# A nanobody against a DUF1878 domain-containing protein

The target is a DUF1878 domain-containing protein from Bacillaceae, possibly one domain of it: MEDIIKRLEMLEYHQQLLIQMVDKNRHEFDWLIIKNRLTKEETAEFFELCEELNKKYQEQKADGFVFHVPLFQEFEKRLHSKLDCKEVIAACIKQGLYKELMIQLYKNLSN

The binder starts as this 121-residue nanobody: EVQLVESGGGLVQAGGSLRLSCAASGRTSGTTHIGWFRQAPGKERTFVARIFLSRGKTYYADSVKGRFTISRDNAKNTVYLQMNSLKPEDTAIYYCAAAEVILGGGLYRYWGQGTQVTVSS

Here is the predicted structure of the unmutated complex.
Amino acid sequence: MEDIIKRLEMLEYHQQLLIQMVDKNRHEFDWLIIKNRLTKEETAEFFELCEELNKKYQEQKADGFVFHVPLFQEFEKRLHSKLDCKEVIAACIKQGLYKELMIQLYKNLSN
Amino acid sequence: EVQLVESGGGLVQAGGSLRLSCAASGRTSGTTHIGWFRQAPGKERTFVARIFLSRGKTYYADSVKGRFTISRDNAKNTVYLQMNSLKPEDTAIYYCAAAEVILGGGLYRYWGQGTQVTVSS
């Protein structure tokens, strides 16, 4: 038990050092994962949500009309509580993750 | 690298049941979840069900909710798809896939070869 705690403390210290060494530009989404302490599974859930919504978006775009308010409402409802909706949309755009979808979702952000 | 082998497919009458197995081997430490997909002749591969390996959380396509159950046996590194109340429209090749989250995208990186399920009326 104490050996595990010491190992965790060492890893946290090394993480802090690495964060100071990293240029966070081009890694805005990855930084949100680190900062908000998302697990690998929580990150996978986020990507599955994006895949589902992107499929809906592409189908609507092919049909000639995108219902971007309902897409945004589903994203906001299902987004993990550790993530801020505005922050994650912006970070995905900057990092190039689901960029087309995220631009559509961005249209719904309030000032 | 992960290797996946599906089994348990076959011919069954409508209303019947089948249980598919997906045995995983190799380096599985990066895998976050296992999914089942199916592909009917001339159609795109579609999602059926997935199970997250750490928490056991499950998700189902609307077309199979209440009829299909995904589960796992950690001791055997095996994921199962119990398919009940089968319909002719469930006829497809069923694939299992292992998901890994890495920088640069992509969820389902490793795929099995598939197992045929045929539901006769």

The site is mainly a helical face of the target. Its acidic residues Glu41, Glu45 and Glu48 lie alongside Lys40, the small Ala44 and the aromatic Phe47, with the loop residues Leu97 and Tyr98 nearby. All three of the nanobody's binding loops, CDR1, CDR2 and CDR3, reach this face. Numbering runs sequentially along each chain and follows no antibody scheme.

The structures and binding changes described here are computed, not measured. Each variant is compared with the parent sequence, the best design up to that point, and every mutation is in the binder.

## T32R

T32R, in CDR1, is predicted to impair binding severely. The parent's Thr32 rests against target Lys40 and Ala44, whereas the variant cannot be placed on the target with confidence. Arginine probably needs more room than this spot offers, and it would bring a positive charge close to Lys40.

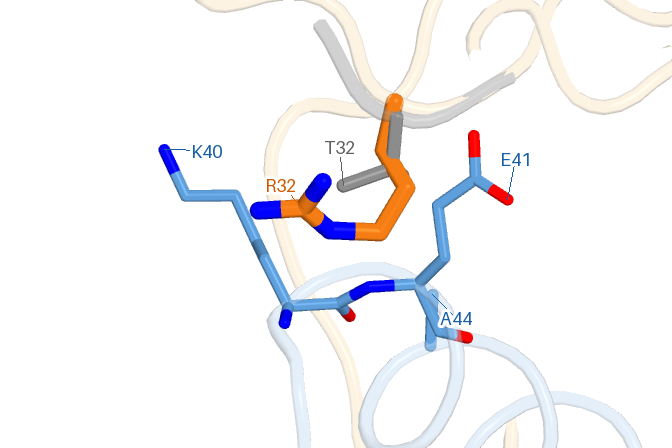
T32R overlaid on the parent's pose near target Lys40, Glu41 and Ala44, with the old side chain gray, the new one orange and target residues blue. In every panel, a dashed line is a polar contact in that particular model; the description keeps to bonds found in a majority of the models.

## R55G

With R55G in CDR2, predicted binding is reduced. Arg55 forms salt bridges with target Glu41 and Glu45, and the glycine variant has no reliable docked position. Glycine offers these carboxylates no side chain to bond with, and its flexibility may also loosen the loop.

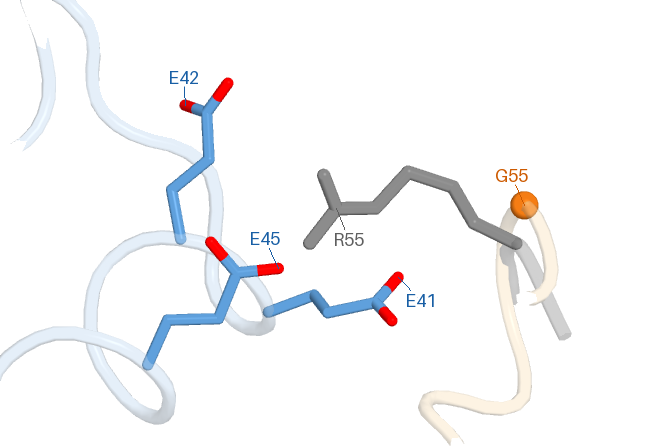
R55G beside target Glu41, Glu42 and Glu45.

## L103G

L103G, in CDR3, leaves predicted binding essentially unchanged. Leu103 only grazes target Asp30, and glycine makes no lasting contact. Elsewhere, binder Ser54 stops packing against target Glu41, at no evident cost. The leucine appears too peripheral to contribute much, and the parent is kept.

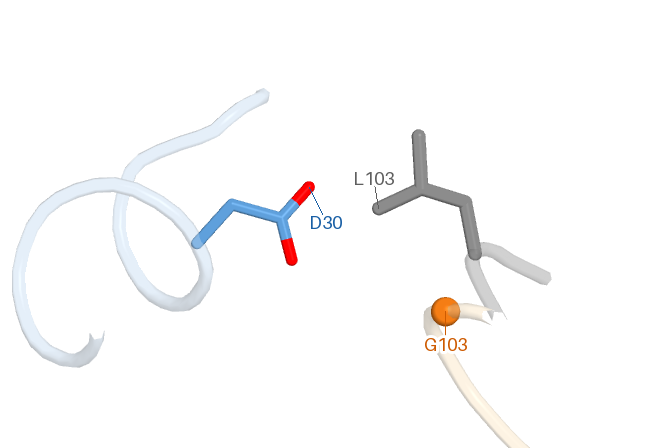
L103G near target Asp30.

## F52R

F52R, in CDR2, brings a large predicted loss. The Phe52 ring lies across target Glu41, Ala44 and Glu45, while the arginine variant finds no convincing fit. A positive charge might seem suited to these glutamates, but their side chains also have hydrocarbon stems. Together with the alanine methyl group, these likely form a surface better covered by a flat ring.

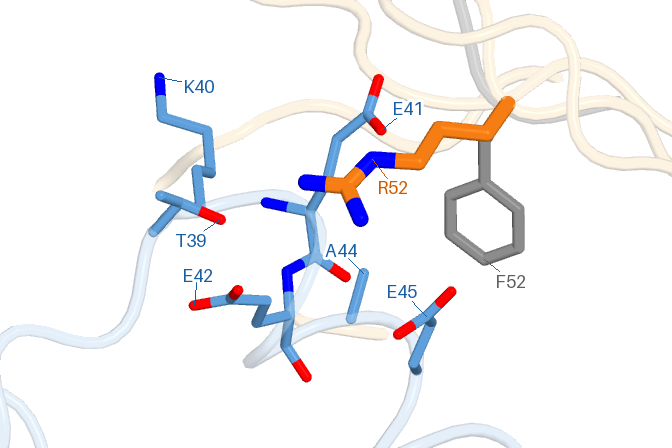
F52R superimposed on the parent's pose, with target Lys40, Glu41, Ala44 and Glu45 among the residues drawn.

## T32Y

Predicted binding falls sharply with T32Y. The threonine's fit against target Lys40 and Ala44 gives way to an uncertain binding arrangement. Since neutral tyrosine fares as poorly as arginine, bulk is a more likely common cause than charge.

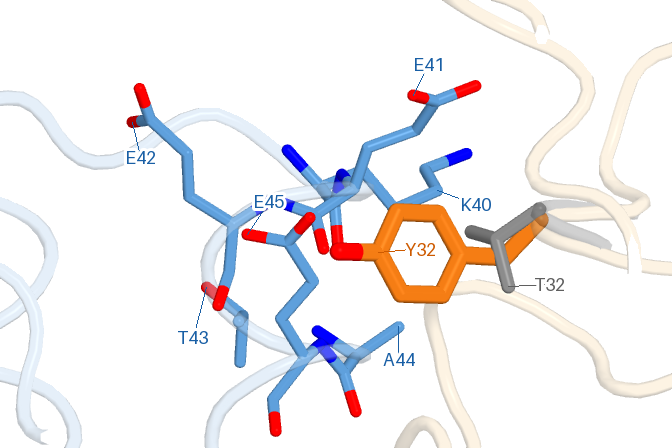
T32Y placed on the parent's pose, alongside target residues Lys40 to Glu45.

## R50N + F52H + L103V

Together, R50N + F52H + L103V are predicted to weaken binding greatly. In the parent, Arg50 of CDR2 forms salt bridges with target Glu48 and Glu52, although it also lies near the like-charged target Arg78. Binder Phe52 covers the surface around Ala44, and Leu103 skims Asp30.

No trustworthy complex emerges for the variant. Asparagine removes a charge, and histidine supplies a smaller, more polar ring. Given the tolerance for glycine at 103, the CDR2 mutations are the likelier causes, but their effects cannot be separated.

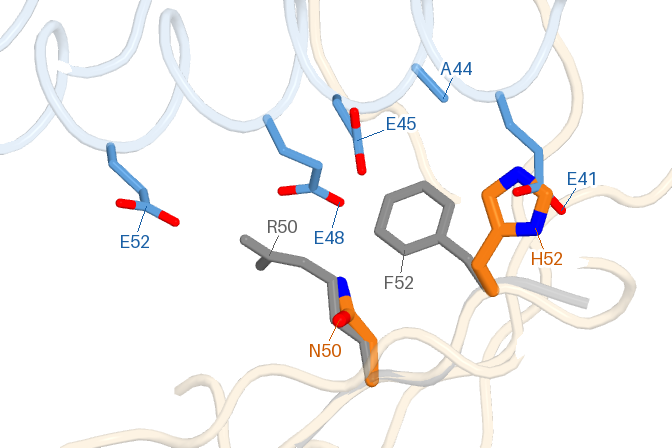
R50N and F52H overlaid on the parent's pose near target Glu41, Ala44, Glu45, Glu48 and Glu52.

## R55S

R55S is predicted to improve binding. The arginine's salt bridges to target Glu41 and Glu45 disappear, and Ser55 instead hydrogen-bonds to Glu41 through both its side chain and the backbone. Nearby, binder Leu53 loses its backbone hydrogen bond to Glu41, and Ser54 no longer packs against that residue.

Serine thus outperforms arginine where glycine falls short of it. A plausible reading is that this position benefits from a side chain that bonds to Glu41, and that a short hydroxyl does so with less flexibility to give up than a long, charged chain. This variant becomes the parent sequence.

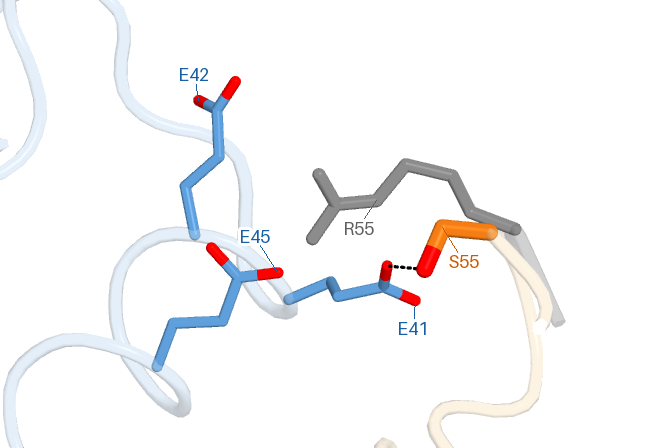
R55S next to target Glu41, Glu42 and Glu45.

## L107M

Predicted binding is about the same with L107M in CDR3. Methionine nestles against target Ala44, Phe47 and Glu48, just as leucine does. This patch seems to accept either hydrophobic side chain, and Leu107 is retained.

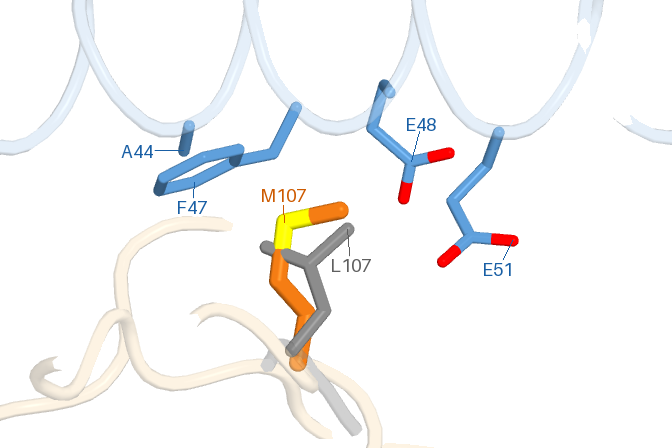
L107M with target Ala44, Phe47, Glu48 and Glu51.

## F52Y + S54R + Y108K

F52Y + S54R + Y108K produce a large predicted gain. Tyr52 keeps an aromatic ring against target Glu41 and Glu45, though the contact with Ala44 is lost. Arg54 preserves the serine's backbone hydrogen bond to Glu41 and adds packing against it. In CDR3, Lys108 has no persistent partner, giving up the hydrogen bond and packing that Tyr108 makes with target Glu48.

Elsewhere, binder Leu53 regains its backbone hydrogen bond to Glu41, and Gly104 acquires one to target Gln95. Less favorably, the binder's framework Glu44 comes close to target Glu59, another negative charge.

The added positive charges may complement the acidic face, and the loops may settle more closely, but no single mutation can be credited. All three are carried into the new parent sequence.

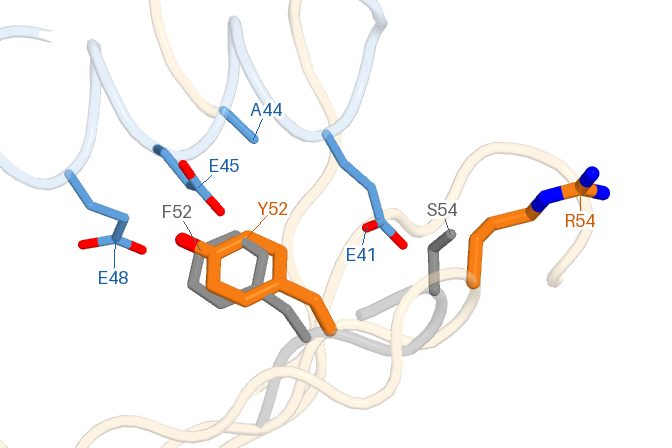
F52Y and S54R with target Glu41, Ala44, Glu45 and Glu48.

## V101L

V101L, in CDR3, makes no appreciable difference to predicted binding. Val101 sits against target Lys40, Ala44 and Phe47, and the longer leucine also reaches Thr43. Valine apparently covers this nonpolar patch well enough, so it stays.

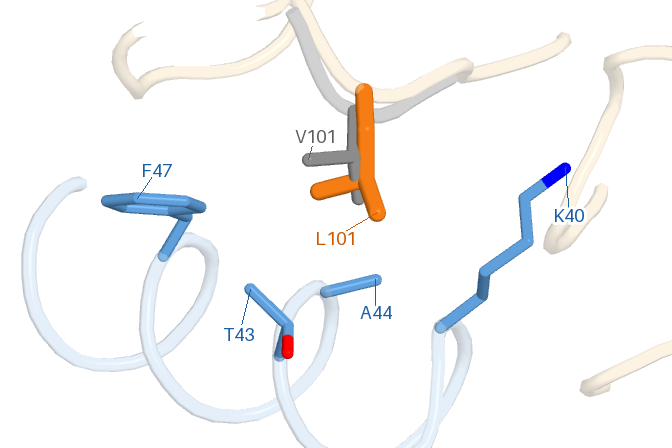
V101L against target Lys40, Thr43, Ala44 and Phe47.

## G30D

With G30D in CDR1, predicted binding holds roughly level. Gly30 only brushes target Lys40, whereas aspartate forms a salt bridge with it. An ion pair at the rim of an interface competes with water, which may explain the lack of benefit. The mutation is not adopted.

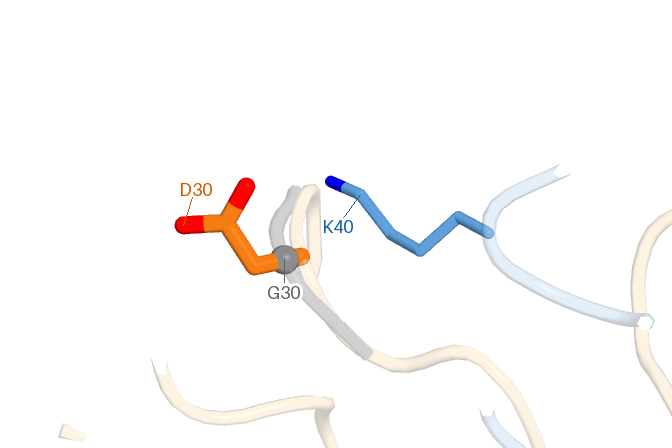
G30D beside target Lys40.

## L103F

L103F yields neither a clear predicted gain nor a loss. In this parent, Leu103 has no regular contact with the target, and phenylalanine makes none either. The larger ring seems to have nothing to cover, and leucine remains.

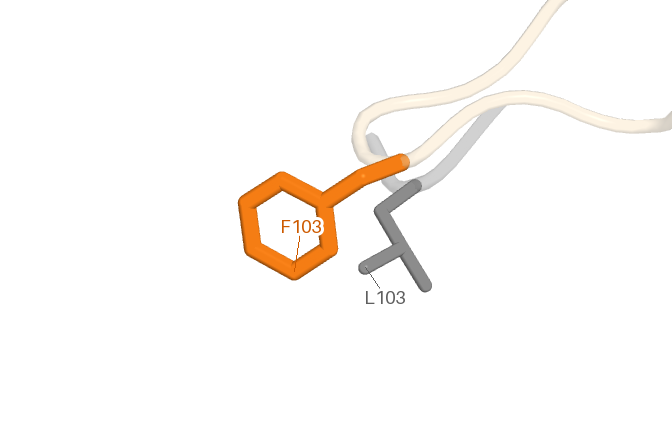
L103F, with no target residue near enough to be drawn.

## I102P

Predicted binding is practically unchanged by I102P in CDR3. Neither isoleucine nor proline engages the target consistently. The loop appears to tolerate proline's backbone restriction without profiting from it, and the parent stands.

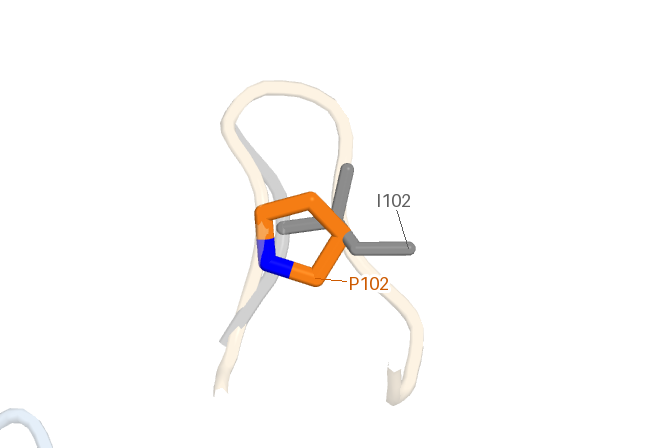
I102P, with no target residue within drawing range.

## G30D + V101L + L103F

Combining G30D + V101L + L103F leaves predicted binding much as it is. Each behaves as it does alone: Asp30 turns a glancing contact with target Lys40 into a salt bridge, Leu101 adds target Thr43 to the valine's contacts, and position 103 stays unengaged. These individually neutral mutations show no combined benefit, and none is kept.

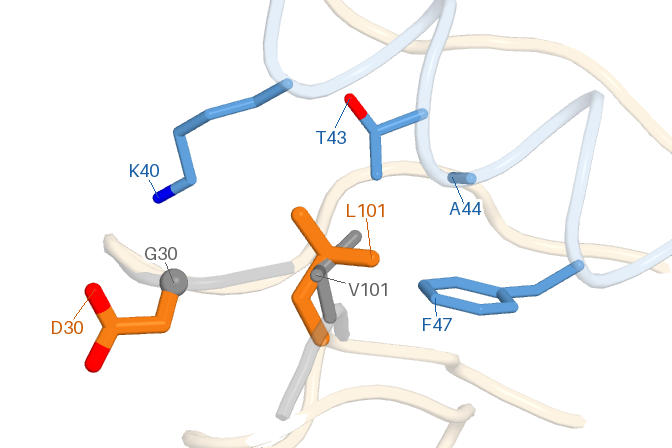
G30D and V101L with target Lys40, Thr43, Ala44 and Phe47.

## L53I + S55R + G106L

L53I + S55R + G106L are predicted to weaken binding. Ile53 retains the leucine's backbone hydrogen bond to target Glu41. Arg55 also keeps a backbone bond there, but trades the serine's side-chain hydrogen bond for salt bridges to Glu41 and Glu45. In CDR3, Gly106 lightly contacts target Phe47, Leu97 and Tyr98, while its leucine replacement leans on Tyr98. Binder Gly104 loses its hydrogen bond to target Gln95.

The result agrees with the earlier preference for serine at 55, although a shift of CDR3 around the leucine could also contribute. The parent is retained.

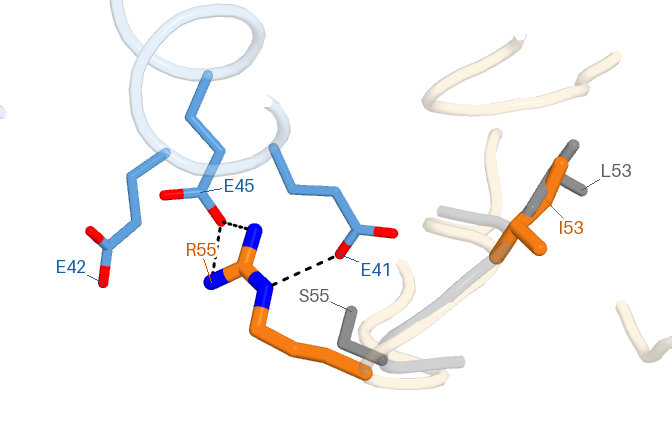
L53I and S55R near target Glu41, Glu42 and Glu45.

## T32N + Y52H + L107S

Predicted binding is greatly reduced by T32N + Y52H + L107S. In the parent, Thr32 meets target Lys40 and Ala44, Tyr52 lies on Glu41 and Glu45, and Leu107 covers Ala44, Phe47 and Glu48. The variant's position on the target is left unresolved. Each replacement is more polar, so lost nonpolar packing is a reasonable explanation, though the blame cannot be apportioned. None is carried forward.

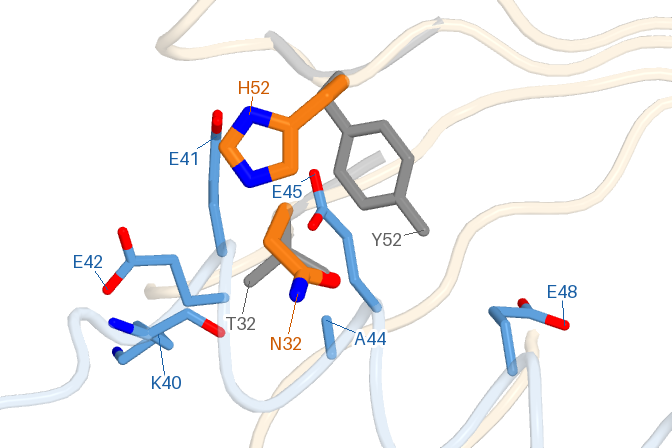
T32N and Y52H laid onto the parent's pose, with target Lys40, Glu41, Ala44, Glu45 and Glu48 among the residues shown.

## The resulting design

The best design overall carries F52Y + S54R + R55S + Y108K: EVQLVESGGGLVQAGGSLRLSCAASGRTSGTTHIGWFRQAPGKERTFVARIYLRSGKTYYADSVKGRFTISRDNAKNTVYLQMNSLKPEDTAIYYCAAAEVILGGGLKRYWGQGTQVTVSS

Its predicted binding is greatly improved over the start, although the modelled interface is only moderately confident.

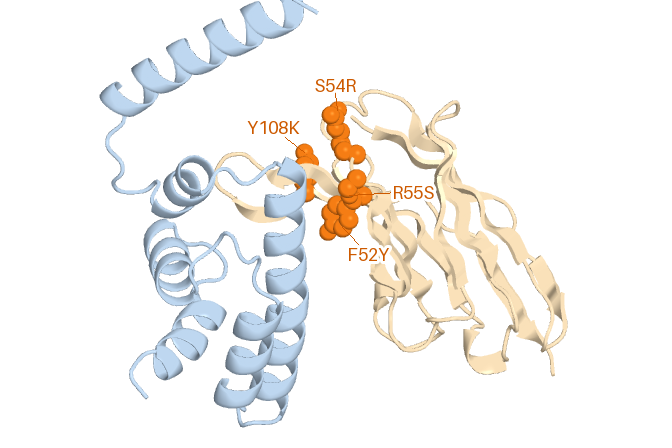
The whole final complex, with the target pale blue, the binder pale orange and the side chains that differ from the start as orange spheres.

## What this target wants from a binder

The predictions favor close packing around target Ala44 and Phe47, bordered by polar contacts to the glutamates. Binder position 32 suits the compact threonine, and position 52 an aromatic ring, either phenylalanine or tyrosine. Positions 101 and 107 accommodate aliphatic side chains: valine or leucine at the first, leucine or methionine at the second.

Target Glu41 anchors CDR2 through backbone hydrogen bonds with positions 53 to 55, and the small hydroxyl of Ser55 is preferred to arginine or glycine. In the final model, binder Lys57 pairs with target Glu45, Arg50 and Arg109 pair with Glu48, and His33 hydrogen-bonds to Glu48. Binder Gly104 adds a backbone bond to target Gln95. None of these five positions is varied alone. Tyr52, Arg54 and Lys108 are favored as a set, with their separate contributions unknown.

The predictions argue against bulky residues at 32, arginine at 52, and making several packing positions more polar at once. They offer little reward for the changes tried at the peripheral positions 30, 102 and 103. Even on this acidic face, a salt bridge is no guarantee of a predicted gain, and the fit of the side chain appears to matter at least as much as its charge.